# Minibinder mutations against a bacterial DUF2829 domain-containing protein

A tryptophan set between glycine and asparagine in a loop marks this site on a bacterial DUF2829 domain-containing protein. A second tryptophan, further loops, strands and a little helix complete the surface. All structures and binding changes described here were computed, not measured in the lab.

Target sequence: MKTYIGTKIIEAEPEKRGEETGFKVRYPDGYVSWSPTQPFEDAYQSTDAMSFGHAVELMKRGERVARKGWNGKGMFIALNFGSHDFGDDPAPELIEGIPSALFNEGDKGTVTRLPSFMMRTASGATLNGWLASQSDMLARDWQLVGE

Starting binder, 94 residues: SEELVEEGRAKMEELVEQLKNLPPLERQLKIEQLHDAAQANEGGLDDIVQDMLIFFLNGLQQMSGPSIDAMLAEADQVVEQFRKFVAEQEAAAQ

The helical binder met the target mainly through helices 2 and 3. Each trial mutated the incumbent, the best binder up to that point, and was compared with it.

## Trial 1: Q39R + I54L

With Q39R + I54L, predicted binding was severely impaired. Q39, on helix 2, had rested against target W70 and M119 and hydrogen-bonded to W130, while I54, on helix 3, had also touched M119. The variant had no reliable placement on the target. A long, charged arginine may suit this largely nonpolar patch poorly, though the leucine could also have contributed.

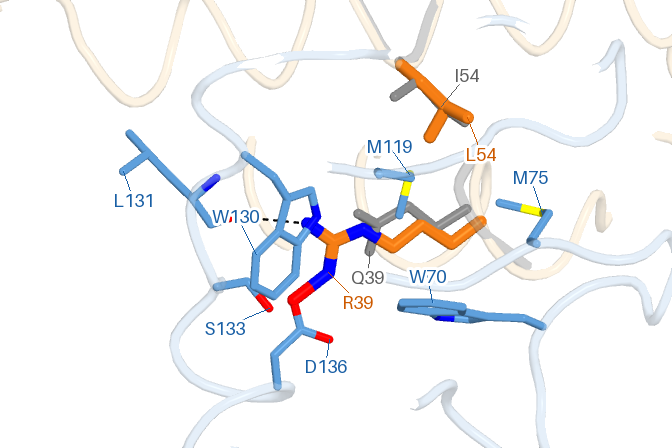
Q39R + I54L near target W70, M119 and W130, with old side chains gray, new ones orange and target residues blue. Each close-up shows one of several predicted models, with close polar atoms joined by dashes; the discussion ignores those that don't recur across predictions.

## Trial 2: D36S + D51L

According to the model, D36S + D51L likely diminished binding sharply. D36, on helix 2, had hydrogen-bonded to target S133 and S135, and D51, on helix 3, to target T121 and S123. No dependable complex emerged. Serine has less reach than aspartate and leucine's side chain cannot hydrogen-bond, so either mutation could have broken a polar anchor.

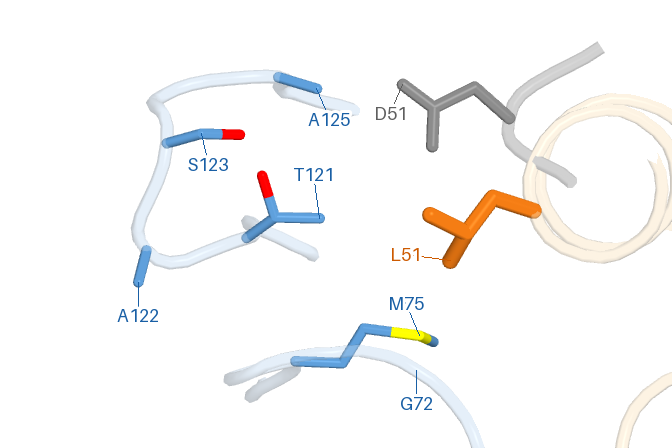
D51L beside target T121, A122 and S123.

## Trial 3: D51S + F55E

Once D51S + F55E was made, the binder was expected to grip far more loosely than the incumbent. Again its position was uncertain. Serine shortened the partner of target T121 and S123, while glutamate put a charge where F55, a helical turn away, had covered target T121 and L127. Both were plausible costs.

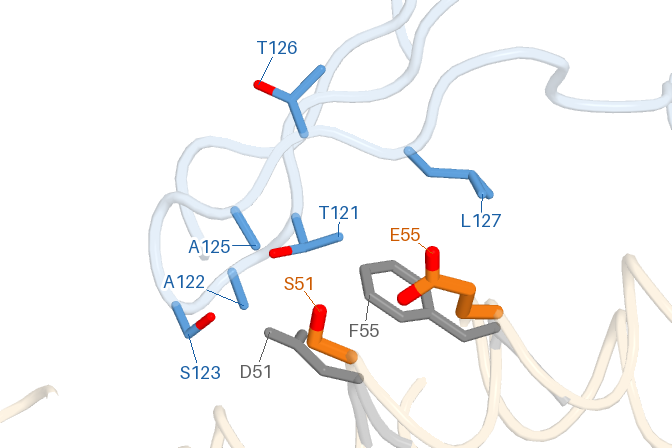
D51S + F55E, laid onto the earlier design's pose, near target T121, S123 and L127.

## Trial 4: K20A + Q33K + Q89K

Set against the incumbent, K20A + Q33K + Q89K showed superior predicted binding. Positions 20 (helix 1) and 33 (helix 2) had no lasting target contact before or after. On helix 4, Q89 had grazed target A125, whereas K89 hydrogen-bonded to the S123 backbone. Binder D51 gained bonds to the backbone of target A122 and S123, although F55 left T121. Closer engagement of that loop may explain the gain, but no single mutation could be credited. All three were carried forward.

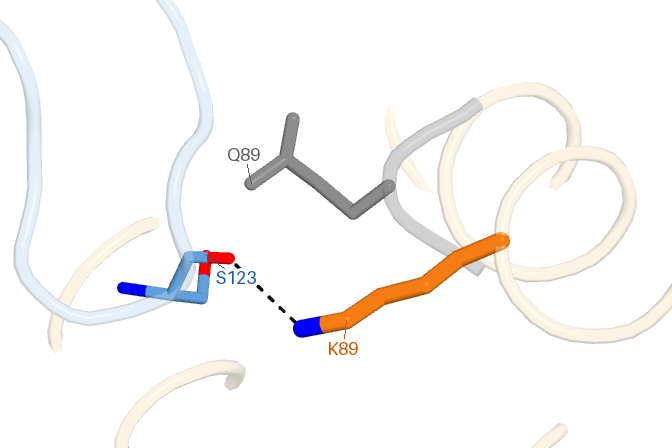
Q89K beside target S123, with the old binder laid onto the new pose.

## Trial 5: N58F

The predicted affinity of N58F trailed the incumbent's by a wide margin. N58, on helix 3, had hydrogen-bonded to the backbone of target G129 and L131. Phenylalanine lay against L127, G129, W130 and L131 but could make neither bond, and binder F85 lost touch with target G124. Nonpolar contact apparently could not replace an amide paired with the backbone.

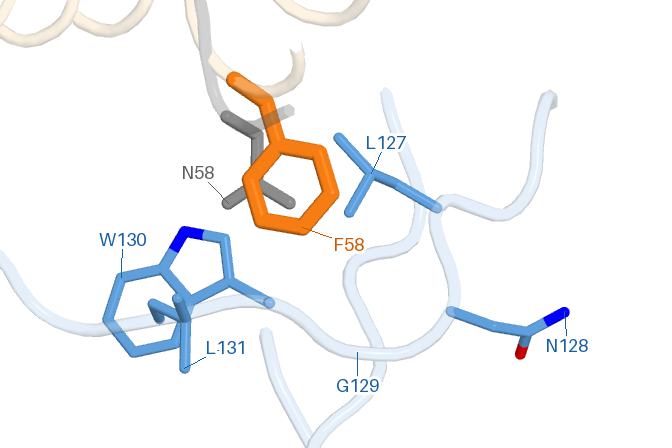
N58F against target L127, G129, W130 and L131.

## Trial 6: Q39M + D51E + F55Y

The modelled consequence of Q39M + D51E + F55Y was greatly weakened binding. M39 stayed against target W70 and M119 but lost the hydrogen bond to W130. E51 still bonded to target T121 and S123 but lost the backbone bonds, and binder D47 slipped off A122 and S123. Y55 gained bonds to the target's T126 and L127 backbone. The longer acid may have displaced the binder from the loop, though its effect was not isolated.

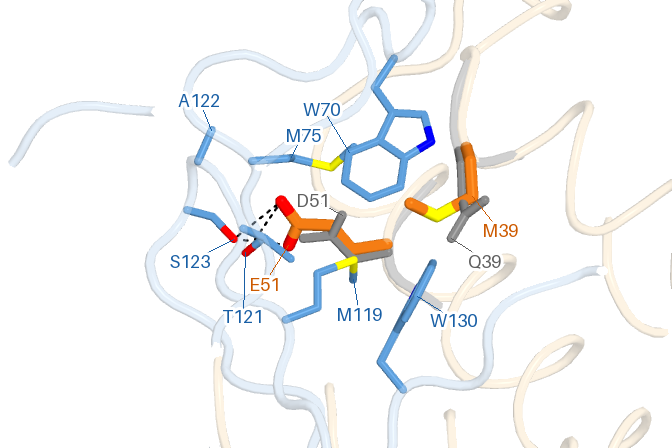
Q39M and D51E near target W70, M119, W130, T121 and S123.

## Trial 7: N58H

Changing the binder by N58H impaired predicted binding. Histidine kept the bond to the backbone of target G129 but only rested against L131. The penalty was smaller than with phenylalanine, suggesting that preserving part of asparagine's backbone pairing limited the damage.

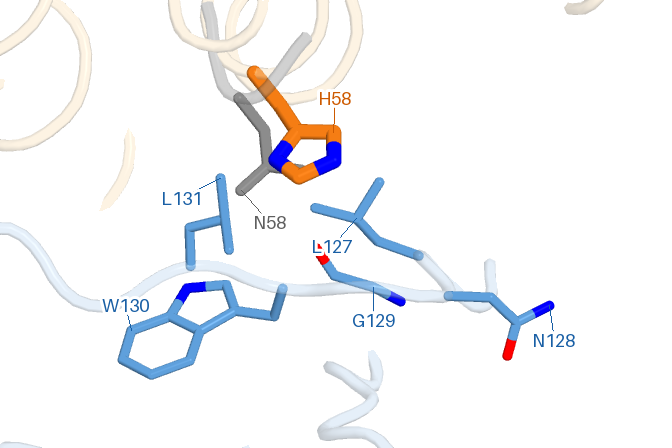
N58H beside target G129, W130 and L131.

## Trial 8: A20K + K89Q

The model indicated that A20K + K89Q likely reduced binding substantially. These reversions left only Q33K from trial 4. Position 20 remained out of steady contact, Q89 lacked the lysine's bond to target S123, and binder D51 lost its backbone bonds to A122 and S123. Q33K alone therefore seemed insufficient for the earlier gain.

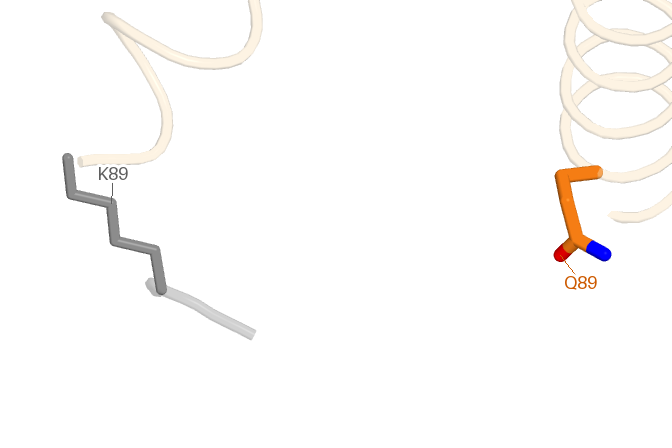
K89Q, with the old binder laid onto the new pose and no target residue close enough to draw.

## Trial 9: A40F + K89Q

With A40F + K89Q in place, the binder was expected to hold the target more tightly than the incumbent. A40, on helix 2, had only brushed target G69 and W70, whereas phenylalanine lay against both and reached R67. This time Q89 kept the bond to the target's S123 backbone, so that contact did not require lysine. Binder I48 also gained contact with S123. The ring's coverage of the tryptophan loop was the likeliest source of the improvement, and both mutations were kept.

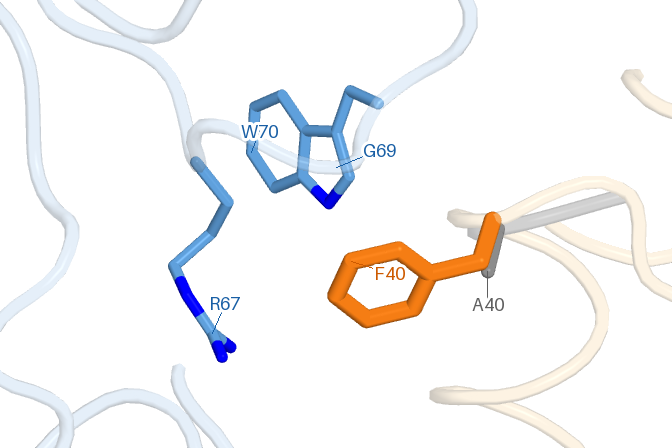
A40F against target R67, G69 and W70.

## Trial 10: F40W + D51Q

Compared with the incumbent, F40W + D51Q gave far inferior predicted binding. The variant found no trustworthy pose. Tryptophan may have been too bulky beside target G69 and W70, or the longer, neutral glutamine may have failed to reproduce D51's bonds to the target's T121–S123 segment.

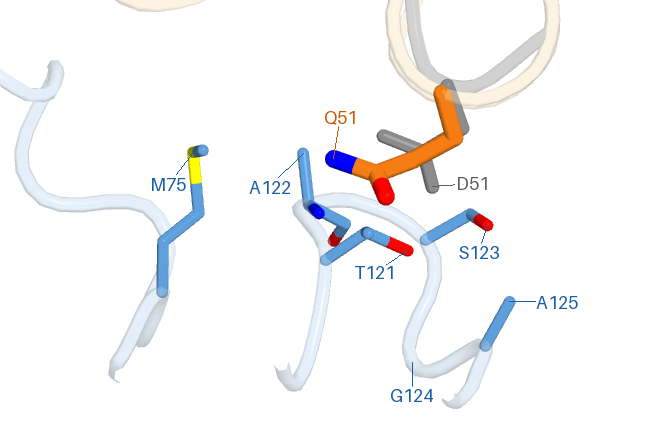
D51Q, laid onto the earlier design's pose, near target T121, A122 and S123.

## Trial 11: F40Y + F55S + F85Y

The affinity computed for F40Y + F55S + F85Y fell far below the incumbent's. Y40 stayed on target G69 and W70 and hydrogen-bonded to R67. Y85, on helix 4, bonded to target S123 but left G124, while binder I48 and Q89 lost their S123 contacts. S55 scarcely reached target L127, where phenylalanine had covered both it and A125. The new hydrogen bonds apparently could not offset these losses.

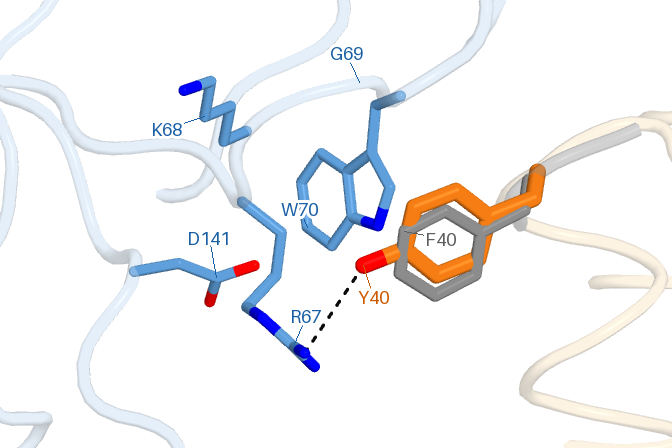
F40Y near target R67, G69 and W70.

## Trial 12: E32D

The predicted result of E32D was essentially preserved binding. In this comparison, both acids on helix 2 only skimmed target S133 and Q134, which may explain why length mattered little. The incumbent kept E32.

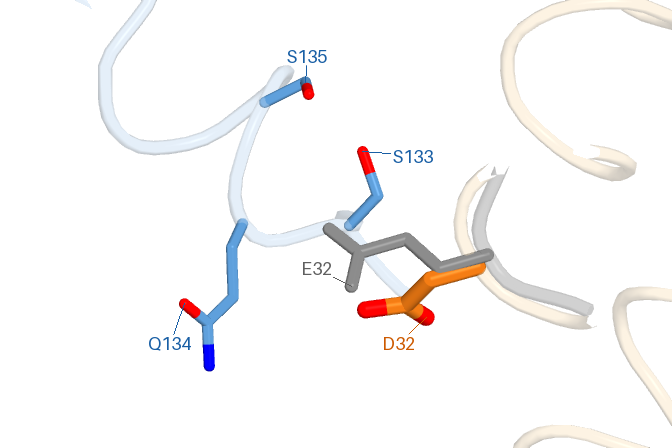
E32D near target S133, Q134 and S135.

## Trial 13: F40M + Q50N

Introducing F40M + Q50N had no clear net effect on predicted binding. Methionine still covered target G69 and W70, though not R67. Position 50, on helix 3, lost its faint contact with target M75 and A122, and binder D51 lost its hold on A122. A flexible nonpolar side chain seemed an adequate substitute for the ring, but neither mutation was adopted.

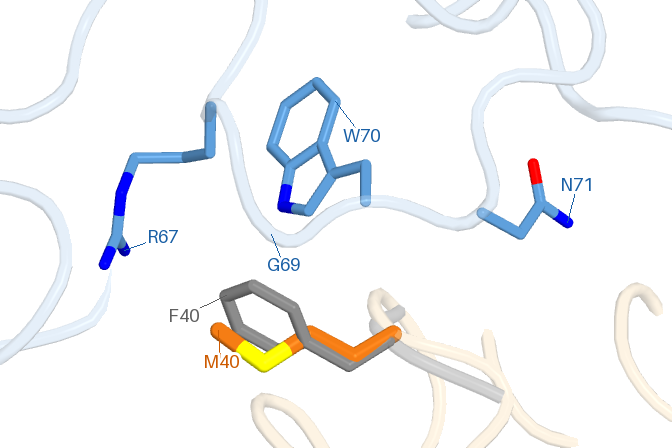
F40M beside target R67, G69 and W70.

## Trial 14: D36N + D47S + N58L

By the model's account, D36N + D47S + N58L likely weakened binding considerably. N36 kept the bond to target S135 but not S133. S47, on helix 3, lost the salt bridge with target K73. L58 touched target L127 and L131 without bonding to the backbone, echoing the other substitutions there, although any of these losses could have contributed.

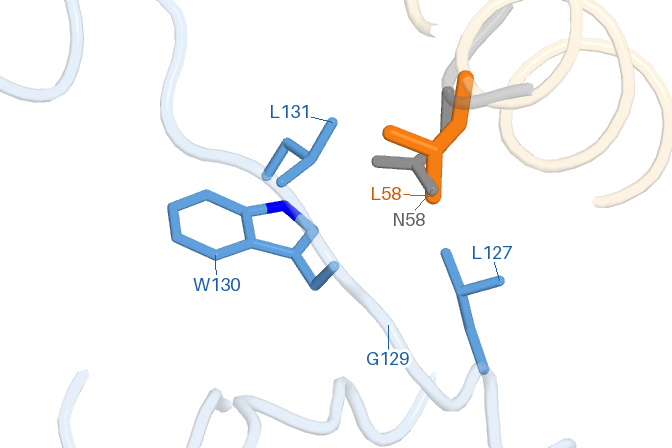
N58L near target L127, G129 and L131.

## Trial 15: E32Q + Q39I

After E32Q + Q39I, the modelled grip was looser than the incumbent's. Position 32 remained at the fringe of target S133 and Q134. Isoleucine kept contact with target W70 and M119 but, like methionine earlier, lost the hydrogen bond to W130. That seemed the likelier cause, though removing the charge at 32 was not tested alone.

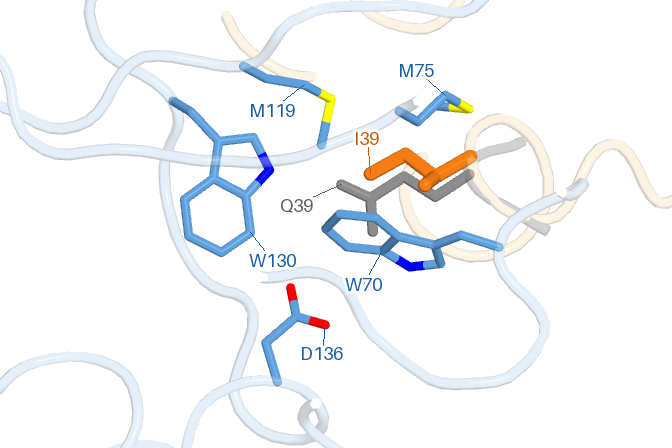
Q39I among target W70, M119 and W130.

## Trial 16: H35K

Measured against the incumbent in the model, H35K had superior predicted binding. H35, on helix 2, had only glanced off target W130 and L131, whereas lysine hydrogen-bonded to the L131 backbone. Binder Q61 shifted its backbone bond from L131 to A132, Q50 gained a bond to target N71, and D36 lost its bond to S135. Lysine's long, flexible side chain probably suited a backbone carbonyl that histidine had not engaged. The mutation was kept.

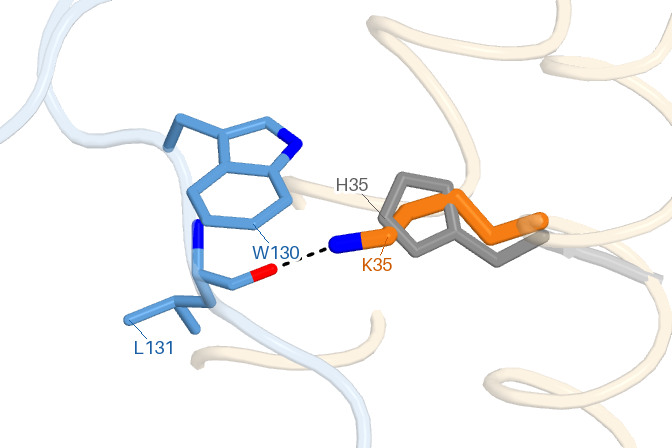
H35K beside target W130 and L131.

## The resulting binder

The best design overall was the trial 16 variant, carrying K20A + Q33K + H35K + A40F, with position 89 back at glutamine. Its predicted binding was far better than the starting binder's, and its interface was modelled with confidence.

Final sequence: SEELVEEGRAKMEELVEQLANLPPLERQLKIEKLKDAAQFNEGGLDDIVQDMLIFFLNGLQQMSGPSIDAMLAEADQVVEQFRKFVAEQEAAAQ

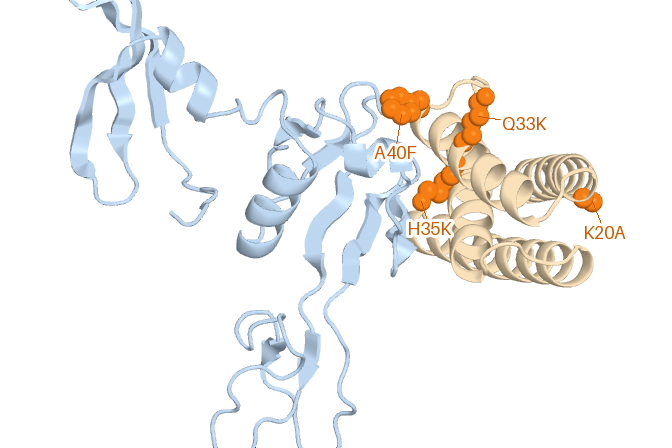
The whole final complex, with the target pale blue, the binder pale orange and side chains that differ from the start as orange spheres.

## What the target wants

The predictions favored polar side chains matched to the target's loop backbone. The clearest cases were asparagine at binder position 58, pairing with target G129 and L131, and lysine at 35, reaching L131. Aspartate at 51 held the target's T121–S123 segment, and glutamine at 39 combined contact with W70 and M119 with a hydrogen bond to W130. Every variant replacing either fared worse, though always alongside other mutations.

Nonpolar coverage was favored at 40, where phenylalanine or methionine lay over target G69 and W70. The best design also retained F55 against target L127, F85 against S123–A125, D47 paired with K73, and D36 bonded to S133. Position 32 tolerated either acid.

The predictions argued against rings or leucine at 58, nonpolar replacements at 39, altering the short acid at 51, and small or charged residues at 55. Extra contact was generally a poor trade when it cost an established hydrogen bond to the target's backbone.